An arginine directly after the cysteine of the phosphatase signature motif marks the site examined here, a surface of loops and short helical stretches rich in charged side chains. The target is a protein-tyrosine phosphatase family protein from Gammaproteobacteria, possibly a single domain of it, and the binder is a 79-residue minibinder.

Target sequence: MQPTLYEVERIGTGRLAVMGRPRAGDWASDEFAGLARLGVTDIVSLLEPSEAHELDLAEEPAYCAAAGIRFYSFPIKDRGVPTSSEDLARLACRLYHSCAAGRFAAVHCRAGIGRSGLVGAAVLIHGGFTVRDALSAISKARGVQVPDTNEQGEWLSRYRSAISRCDLNQLQPY

Starting binder sequence: MTEKEIKEKFDKELDELLTKLLKDEKDKYKGDPDYIEDKMMLTKAYKKYMRVLYKNGGSNEDLKKHILKRVEIVKKRLA

Computed backbone of the complex, before any changes:
Amino acid sequence: MQPTLYEVERIGTGRLAVMGRPRAGDWASDEFAGLARLGVTDIVSLLEPSEAHELDLAEEPAYCAAAGIRFYSFPIKDRGVPTSSEDLARLACRLYHSCAAGRFAAVHCRAGIGRSGLVGAAVLIHGGFTVRDALSAISKARGVQVPDTNEQGEWLSRYRSAISRCDLNQLQPY
Amino acid sequence: MTEKEIKEKFDKELDELLTKLLKDEKDKYKGDPDYIEDKMMLTKAYKKYMRVLYKNGGSNEDLKKHILKRVEIVKKRLA
């Protein structure tokens, strides 16, 4: 079984991808083993807890651990924006530096478009991309325009203006 | 159900979904196979289809190709 990844950009010696939710239930062990075989080392779930439960992904941290994959949970309301730009900056900065150190991060929501596009763009912005170039890179990789909404795009522009380059002292453990 | 009946039920439900999606002028993701799969994935028809697909050596890429084929069929019906 081979998971579907939309590889966005290389970051140093590492990689960043977006994806739809991993398959769970009867398929979970094979899906996460497949992600590890593809070289994924870090997974970010943007699902809210109720979505994770609905999709049989409440156990995603355990599936990741069994496959040797570092797991992050950063819930964002579907079609919404992060509640804290500082919290997103900590995550995005950590993901950027993990990828720059040779790791492969995959960011998912349900379909790998809206919320995943926003967070993927935030990672690229910490790597020096403009908002326009970050969104263009993700849209090209995903094959559809991201993010979902004008509000997400405008939020990302304010985010870019408000943050400095990545500061590792702001990272929090998962 | 036979494998043929399972595939026909999945295609019927997928085509019904696609008929609604493709008529929505404001939905910019309506032809995307991962978006379409997300809308089907909790249905019994999808779960049975996926079991048959994987049993017969199918892949996620085969599912995406099949969804895209159904998109084209439904587009022609709506034209």

All structures, and all gains, losses and ties described here, are computed rather than measured. Each trial changes the baseline, meaning the best binder so far. The first baseline is the starting design, which cannot be placed on the target with confidence.

Trial 1 makes the change M41Q, and the binder's predicted hold on the target is tighter. Gln41, in a binder loop, hydrogen-bonds to target Arg21 and rests against target Leu55. Its amide can accept a hydrogen bond from arginine far more readily than methionine can, which may help settle the binder in place. This variant becomes the baseline.

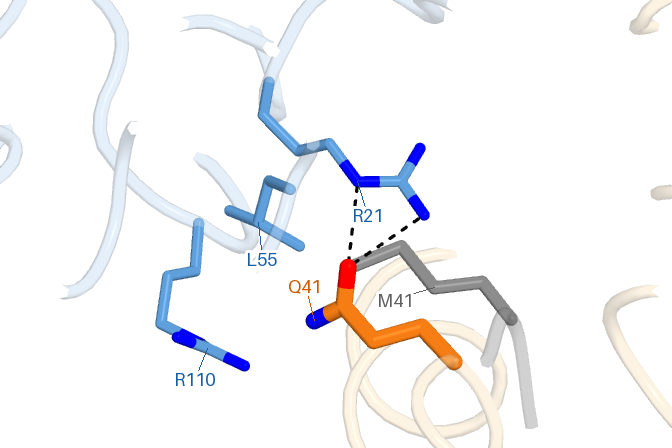
M41Q beside target Arg21, Leu55 and Arg110, with the old side chain in gray, the new one in orange and target residues in blue. Here and below, any dashes link polar atoms that lie close in one sampled model; the text goes by what most predictions agree on, which may be fewer bonds.

For the K7N+N60D variant in trial 2, predicted affinity falls sharply. Binder Lys7, in helix 1, has no lasting target contact. Binder Asn60, in helix 4, hydrogen-bonds to target Arg23, Glu31 and the Gln2 backbone. Aspartate cannot donate hydrogen bonds and could repel Glu31, but the variant has no reliable pose, and neither change is tested alone.

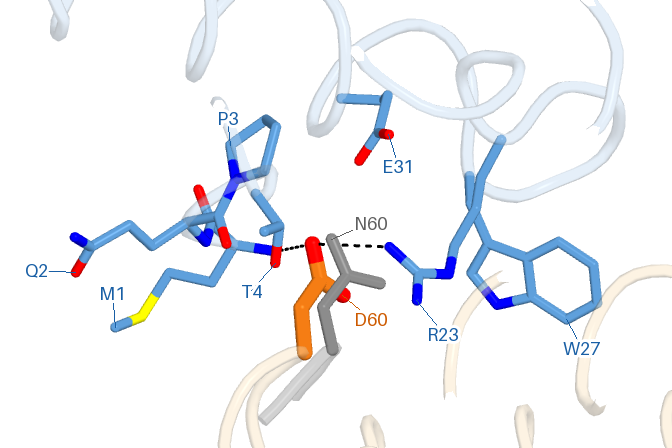
N60D near target Gln2, Arg23, Trp27 and Glu31.

Trial 3 sets K7N+L42N against the baseline, and its modelled binding is inferior. Binder position 7 stays off the interface. Loop residue Leu42 lies against target Glu54, whereas Asn42 only grazes it. Binder Tyr46 also loses a hydrogen bond to target Arg21, and binder Met50 and Leu53 lose contacts with target Trp27. Both changes are dropped.

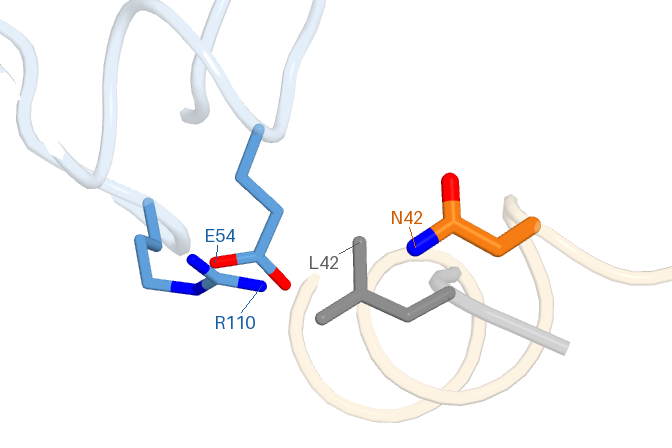
L42N near target Glu54 and Arg110.

In trial 4, D38S+L42N+N60D makes the predicted interaction much stronger. In binder helix 2, Ser38 replaces the aspartate's salt bridge to target Arg110 with a hydrogen bond and also touches target Arg21. Binder Asn42 hydrogen-bonds to the target's Glu54 backbone, and binder Asp60 forms a salt bridge with target Arg23, despite the like charge of nearby Glu31.

The pose shifts, bringing binder Asp27 and Tyr29 against target Arg79 and binder Tyr35 against target Arg110. L42N and N60D each fared poorly alongside K7N, so their effects may depend on the accompanying changes. No single change can take the credit, and all three enter the baseline.

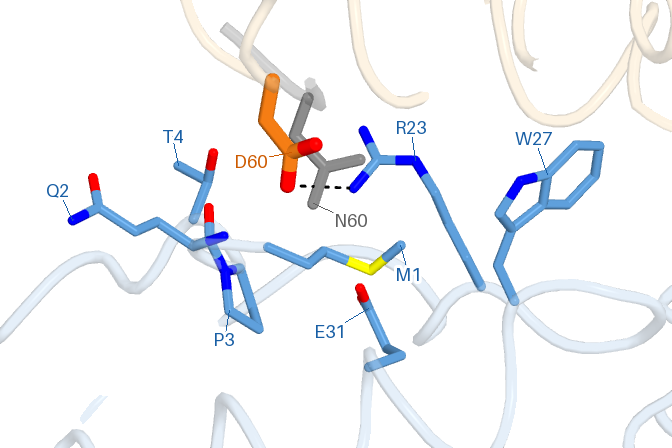
N60D near target Thr4, Arg23, Trp27 and Glu31.

With Y35W+E37L, trial 5 is predicted to rank below the baseline. Binder Trp35 keeps the tyrosine's contacts with target Arg110 and Ala111. Binder Leu37, also in helix 2, gives up the glutamate's salt bridges to target Arg21 and Arg23 and scarcely reaches Arg21. Losing an acid between two arginines is a plausible cause, although binder Asp27 and Tyr29 also part from target Arg79.

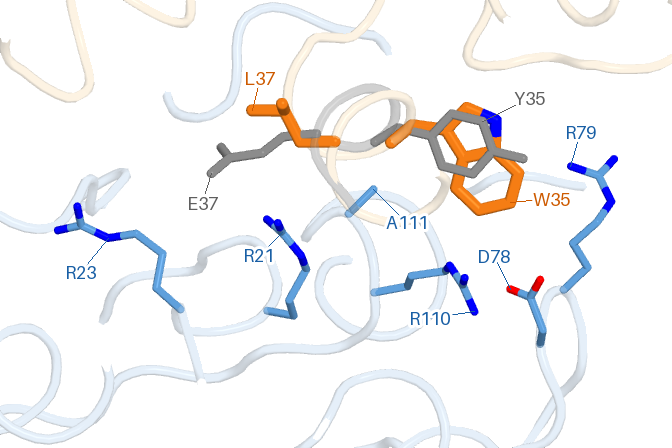
Y35W and E37L near target Arg21, Arg23, Arg110 and Ala111.

Trial 6 introduces Q41M+D60N, and the computed hold is neither tighter nor looser. Binder Met41 leans on target Arg21 in place of the glutamine's hydrogen bonds to Arg21 and the Leu55 backbone. Binder Asn60 trades the salt bridge for hydrogen bonds to target Arg23 and the Gln2 backbone. Both changes restore starting residues, suggesting that Ser38 and Asn42 together can sustain the improvement. The baseline stays as it is.

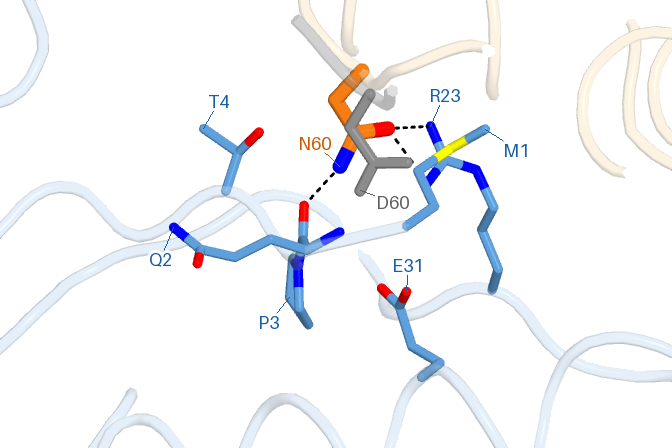
D60N near target Met1, Gln2, Arg23 and Glu31.

For Q41M+K47M in trial 7, expected affinity falls steeply. The changes remove Gln41's hydrogen bonds and replace Lys47, which lies in binder helix 3 against target Trp27, and no dependable pose remains. Lysine can offer an indole ring both its hydrocarbon stem and its positive charge. Because trial 6 tolerates Met41, K47M is the likelier cause, though that trial also altered position 60.

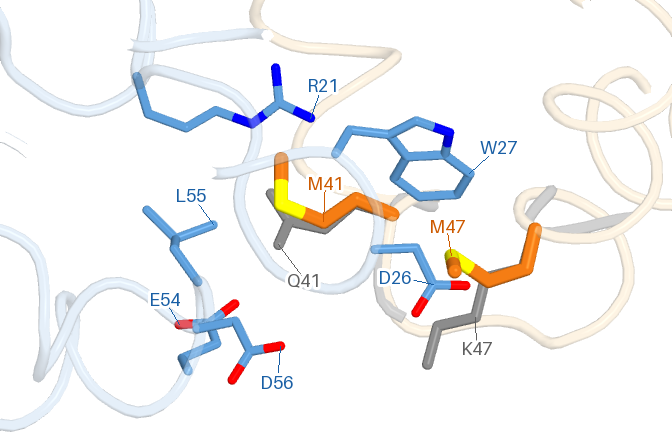
Q41M and K47M laid onto the earlier design's pose, near target Arg21, Trp27 and Leu55.

Trial 8 compares K28L with the baseline, and predicted binding is indistinguishable. Binder loop residue Lys28 hydrogen-bonds to the backbone of target Gln145 and Pro147, while Leu28 instead nestles against target Arg79 and Asp148. Binder Asp27 and Tyr29 lose their contacts with Arg79, so gains and losses may cancel. The change is not kept.

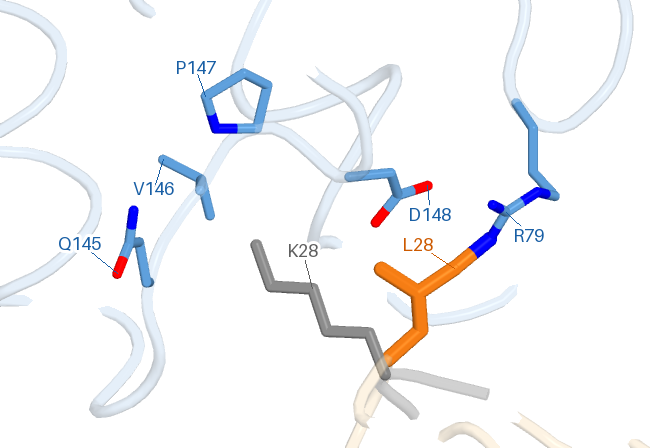
K28L near target Arg79, Gln145, Pro147 and Asp148.

In trial 9, K28D makes the modelled interaction neither stronger nor weaker. Binder Asp28 forms a salt bridge with target Arg79, but binder Asp27 loses its own and Tyr29 again leaves that arginine. The ion pair appears to be relocated rather than added. Position 28 thus tolerates basic, nonpolar and acidic side chains, and Lys28 stays.

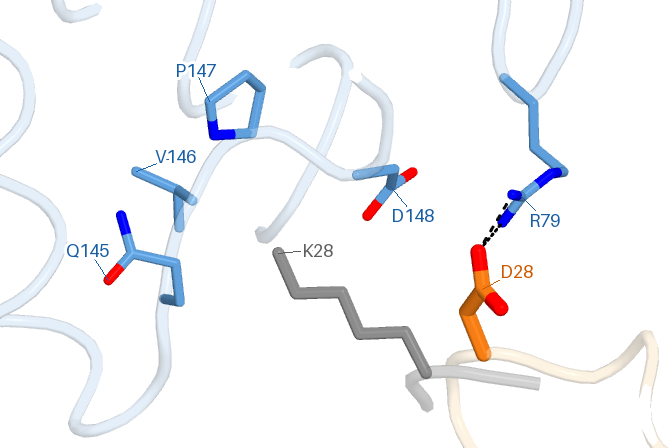
K28D near target Arg79, Gln145, Pro147 and Asp148.

With D60E+K64I, trial 10 is expected to rank far below the baseline. Both changes lie in binder helix 4, where Asp60 pairs with target Arg23 and Lys64 touches target Thr4. Glutamate keeps the charge but may reach too far, and isoleucine puts a stiff, branched group where a flexible one sat. The variant has no trustworthy pose to distinguish these explanations.

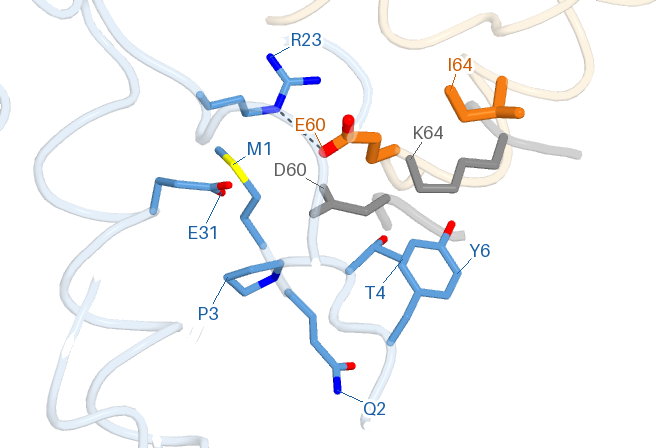
D60E and K64I near target Thr4, Arg23 and Glu31.

Trial 11 applies E25K+K28D+Y29R, and the predicted hold is about the same. Neither Lys25 nor Asp28 in this binder loop keeps a steady target contact. Binder Tyr29 lies against target Arg79, Ala111, Ile113 and Asp148, hydrogen-bonding to Asp148 and the Gly114 backbone. Arg29 exchanges all this for a salt bridge with target Asp78, close to the like-charged Arg79. The contacts do not readily explain the tie, and the baseline is retained.

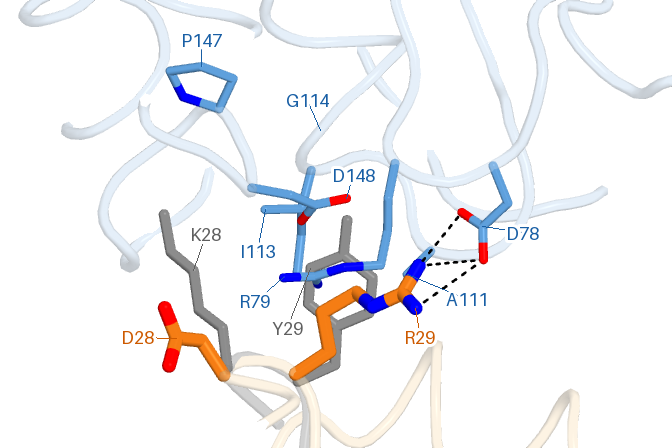
Y29R and K28D near target Asp78, Arg79, Ile113 and Asp148.

For Y35R+S38E in trial 12, computed affinity drops by a wide margin. Binder Tyr35 and Ser38 both contact target Arg110 in the baseline, whereas the variant cannot be placed reliably. Arg35 would bring a positive charge toward that arginine, and Glu38, despite its complementary charge, may be too long for the space serine occupies. Either could be responsible.

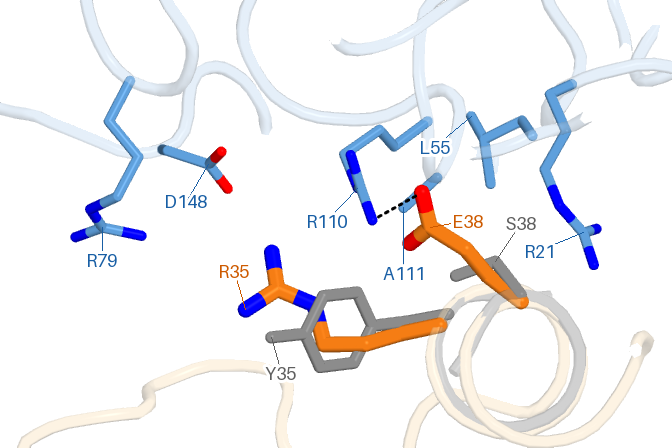
S38E and Y35R near target Arg21, Arg110 and Ala111.

Trial 13 tests D27N+Q41K+K64E, and its predicted binding is far inferior. Binder Asn27 lacks the charge that pairs with target Arg79, Lys41 would face the positive target Arg21, and Glu64 reverses the charge beside target Thr4 and Arg23. The first two look unfavorable, but no convincing pose emerges and the loss cannot be apportioned.

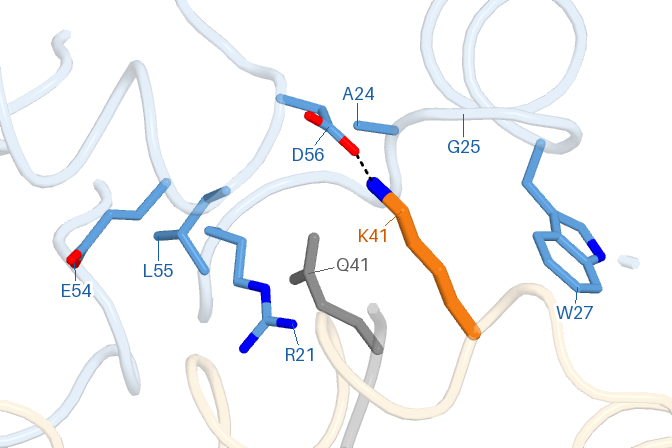
Q41K near target Arg21, Glu54, Leu55 and Asp56.

In trial 14, L18I+D32T makes the predicted interaction stronger. Binder position 18, in helix 1, has no persistent target contact with either residue. Binder loop residue Thr32 gives up the aspartate's salt bridge to target Arg142 but stays against target Ile113, which its methyl group may suit better. Binder Tyr29 switches its hydrogen bond from target Asp148 to Asp78, and binder Asp34 gains contacts with target Gly20 and Ala111. An indirect effect of Ile18 cannot be excluded, and both changes join the baseline.

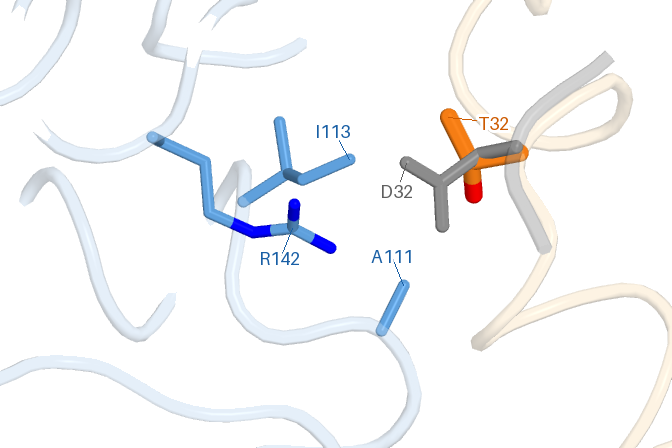
D32T near target Ala111, Ile113 and Arg142.

With Q41D, trial 15 is predicted to rank far below the baseline. Binder Gln41 bridges target Arg21 and the Leu55 backbone, and the Asp41 variant has no well-supported pose. Aspartate might attract Arg21, but it is shorter and would bring negative charge near target Glu54 and Asp56. Since methionine can be tolerated here, length and neutrality seem to matter more than charge pairing.

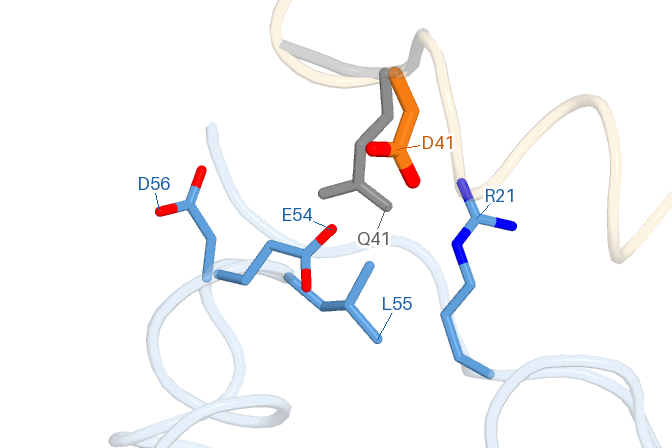
Q41D laid onto the earlier design's pose, near target Arg21, Glu54, Leu55 and Asp56.

The best design overall comes from trial 14 and carries L18I+D32T+D38S+M41Q+L42N+N60D. It is predicted to bind far better than the starting design, with a confidently modelled interface.

Final binder sequence: MTEKEIKEKFDKELDELITKLLKDEKDKYKGTPDYIESKMQNTKAYKKYMRVLYKNGGSDEDLKKHILKRVEIVKKRLA

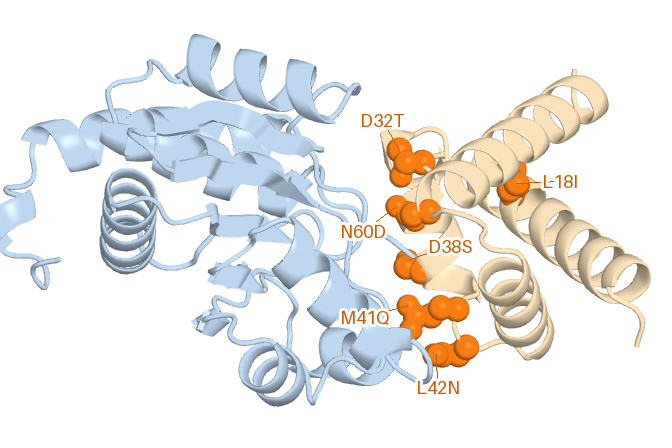
The final complex, with the target in pale blue, the binder in pale orange and side chains that differ from the start as orange spheres.

The predictions favor a binder that meets the target's arginines with well-placed acidic and neutral polar groups. Binder Glu37 pairs with target Arg21 and Arg23, while binder Tyr35 and a small polar Ser38 meet target Arg110. Binder position 41 suits a long, uncharged side chain between target Arg21 and Leu55, with Asn42 bonding to the target's Glu54 backbone. Position 60 accommodates aspartate or, in combination with Met41, asparagine beside target Arg23.

Around this core, the favored design places binder Tyr29 and Thr32 on target Ile113 and binder Met50 and Tyr54 on target Trp27. It also pairs binder Asp27, Asp34, Lys39 and Arg51 with target Arg79, Arg142, Glu54 and Asp26, respectively. Binder position 28 is permissive.

The clearest thing to avoid is aspartate at binder position 41. On the evidence of combined changes only, the predictions also disfavor lysine at 41, leucine at 37, methionine at 47, Arg35 with Glu38, and Glu60 with Ile64. Complementary charge alone is not enough on this surface, and side-chain reach appears to count as well.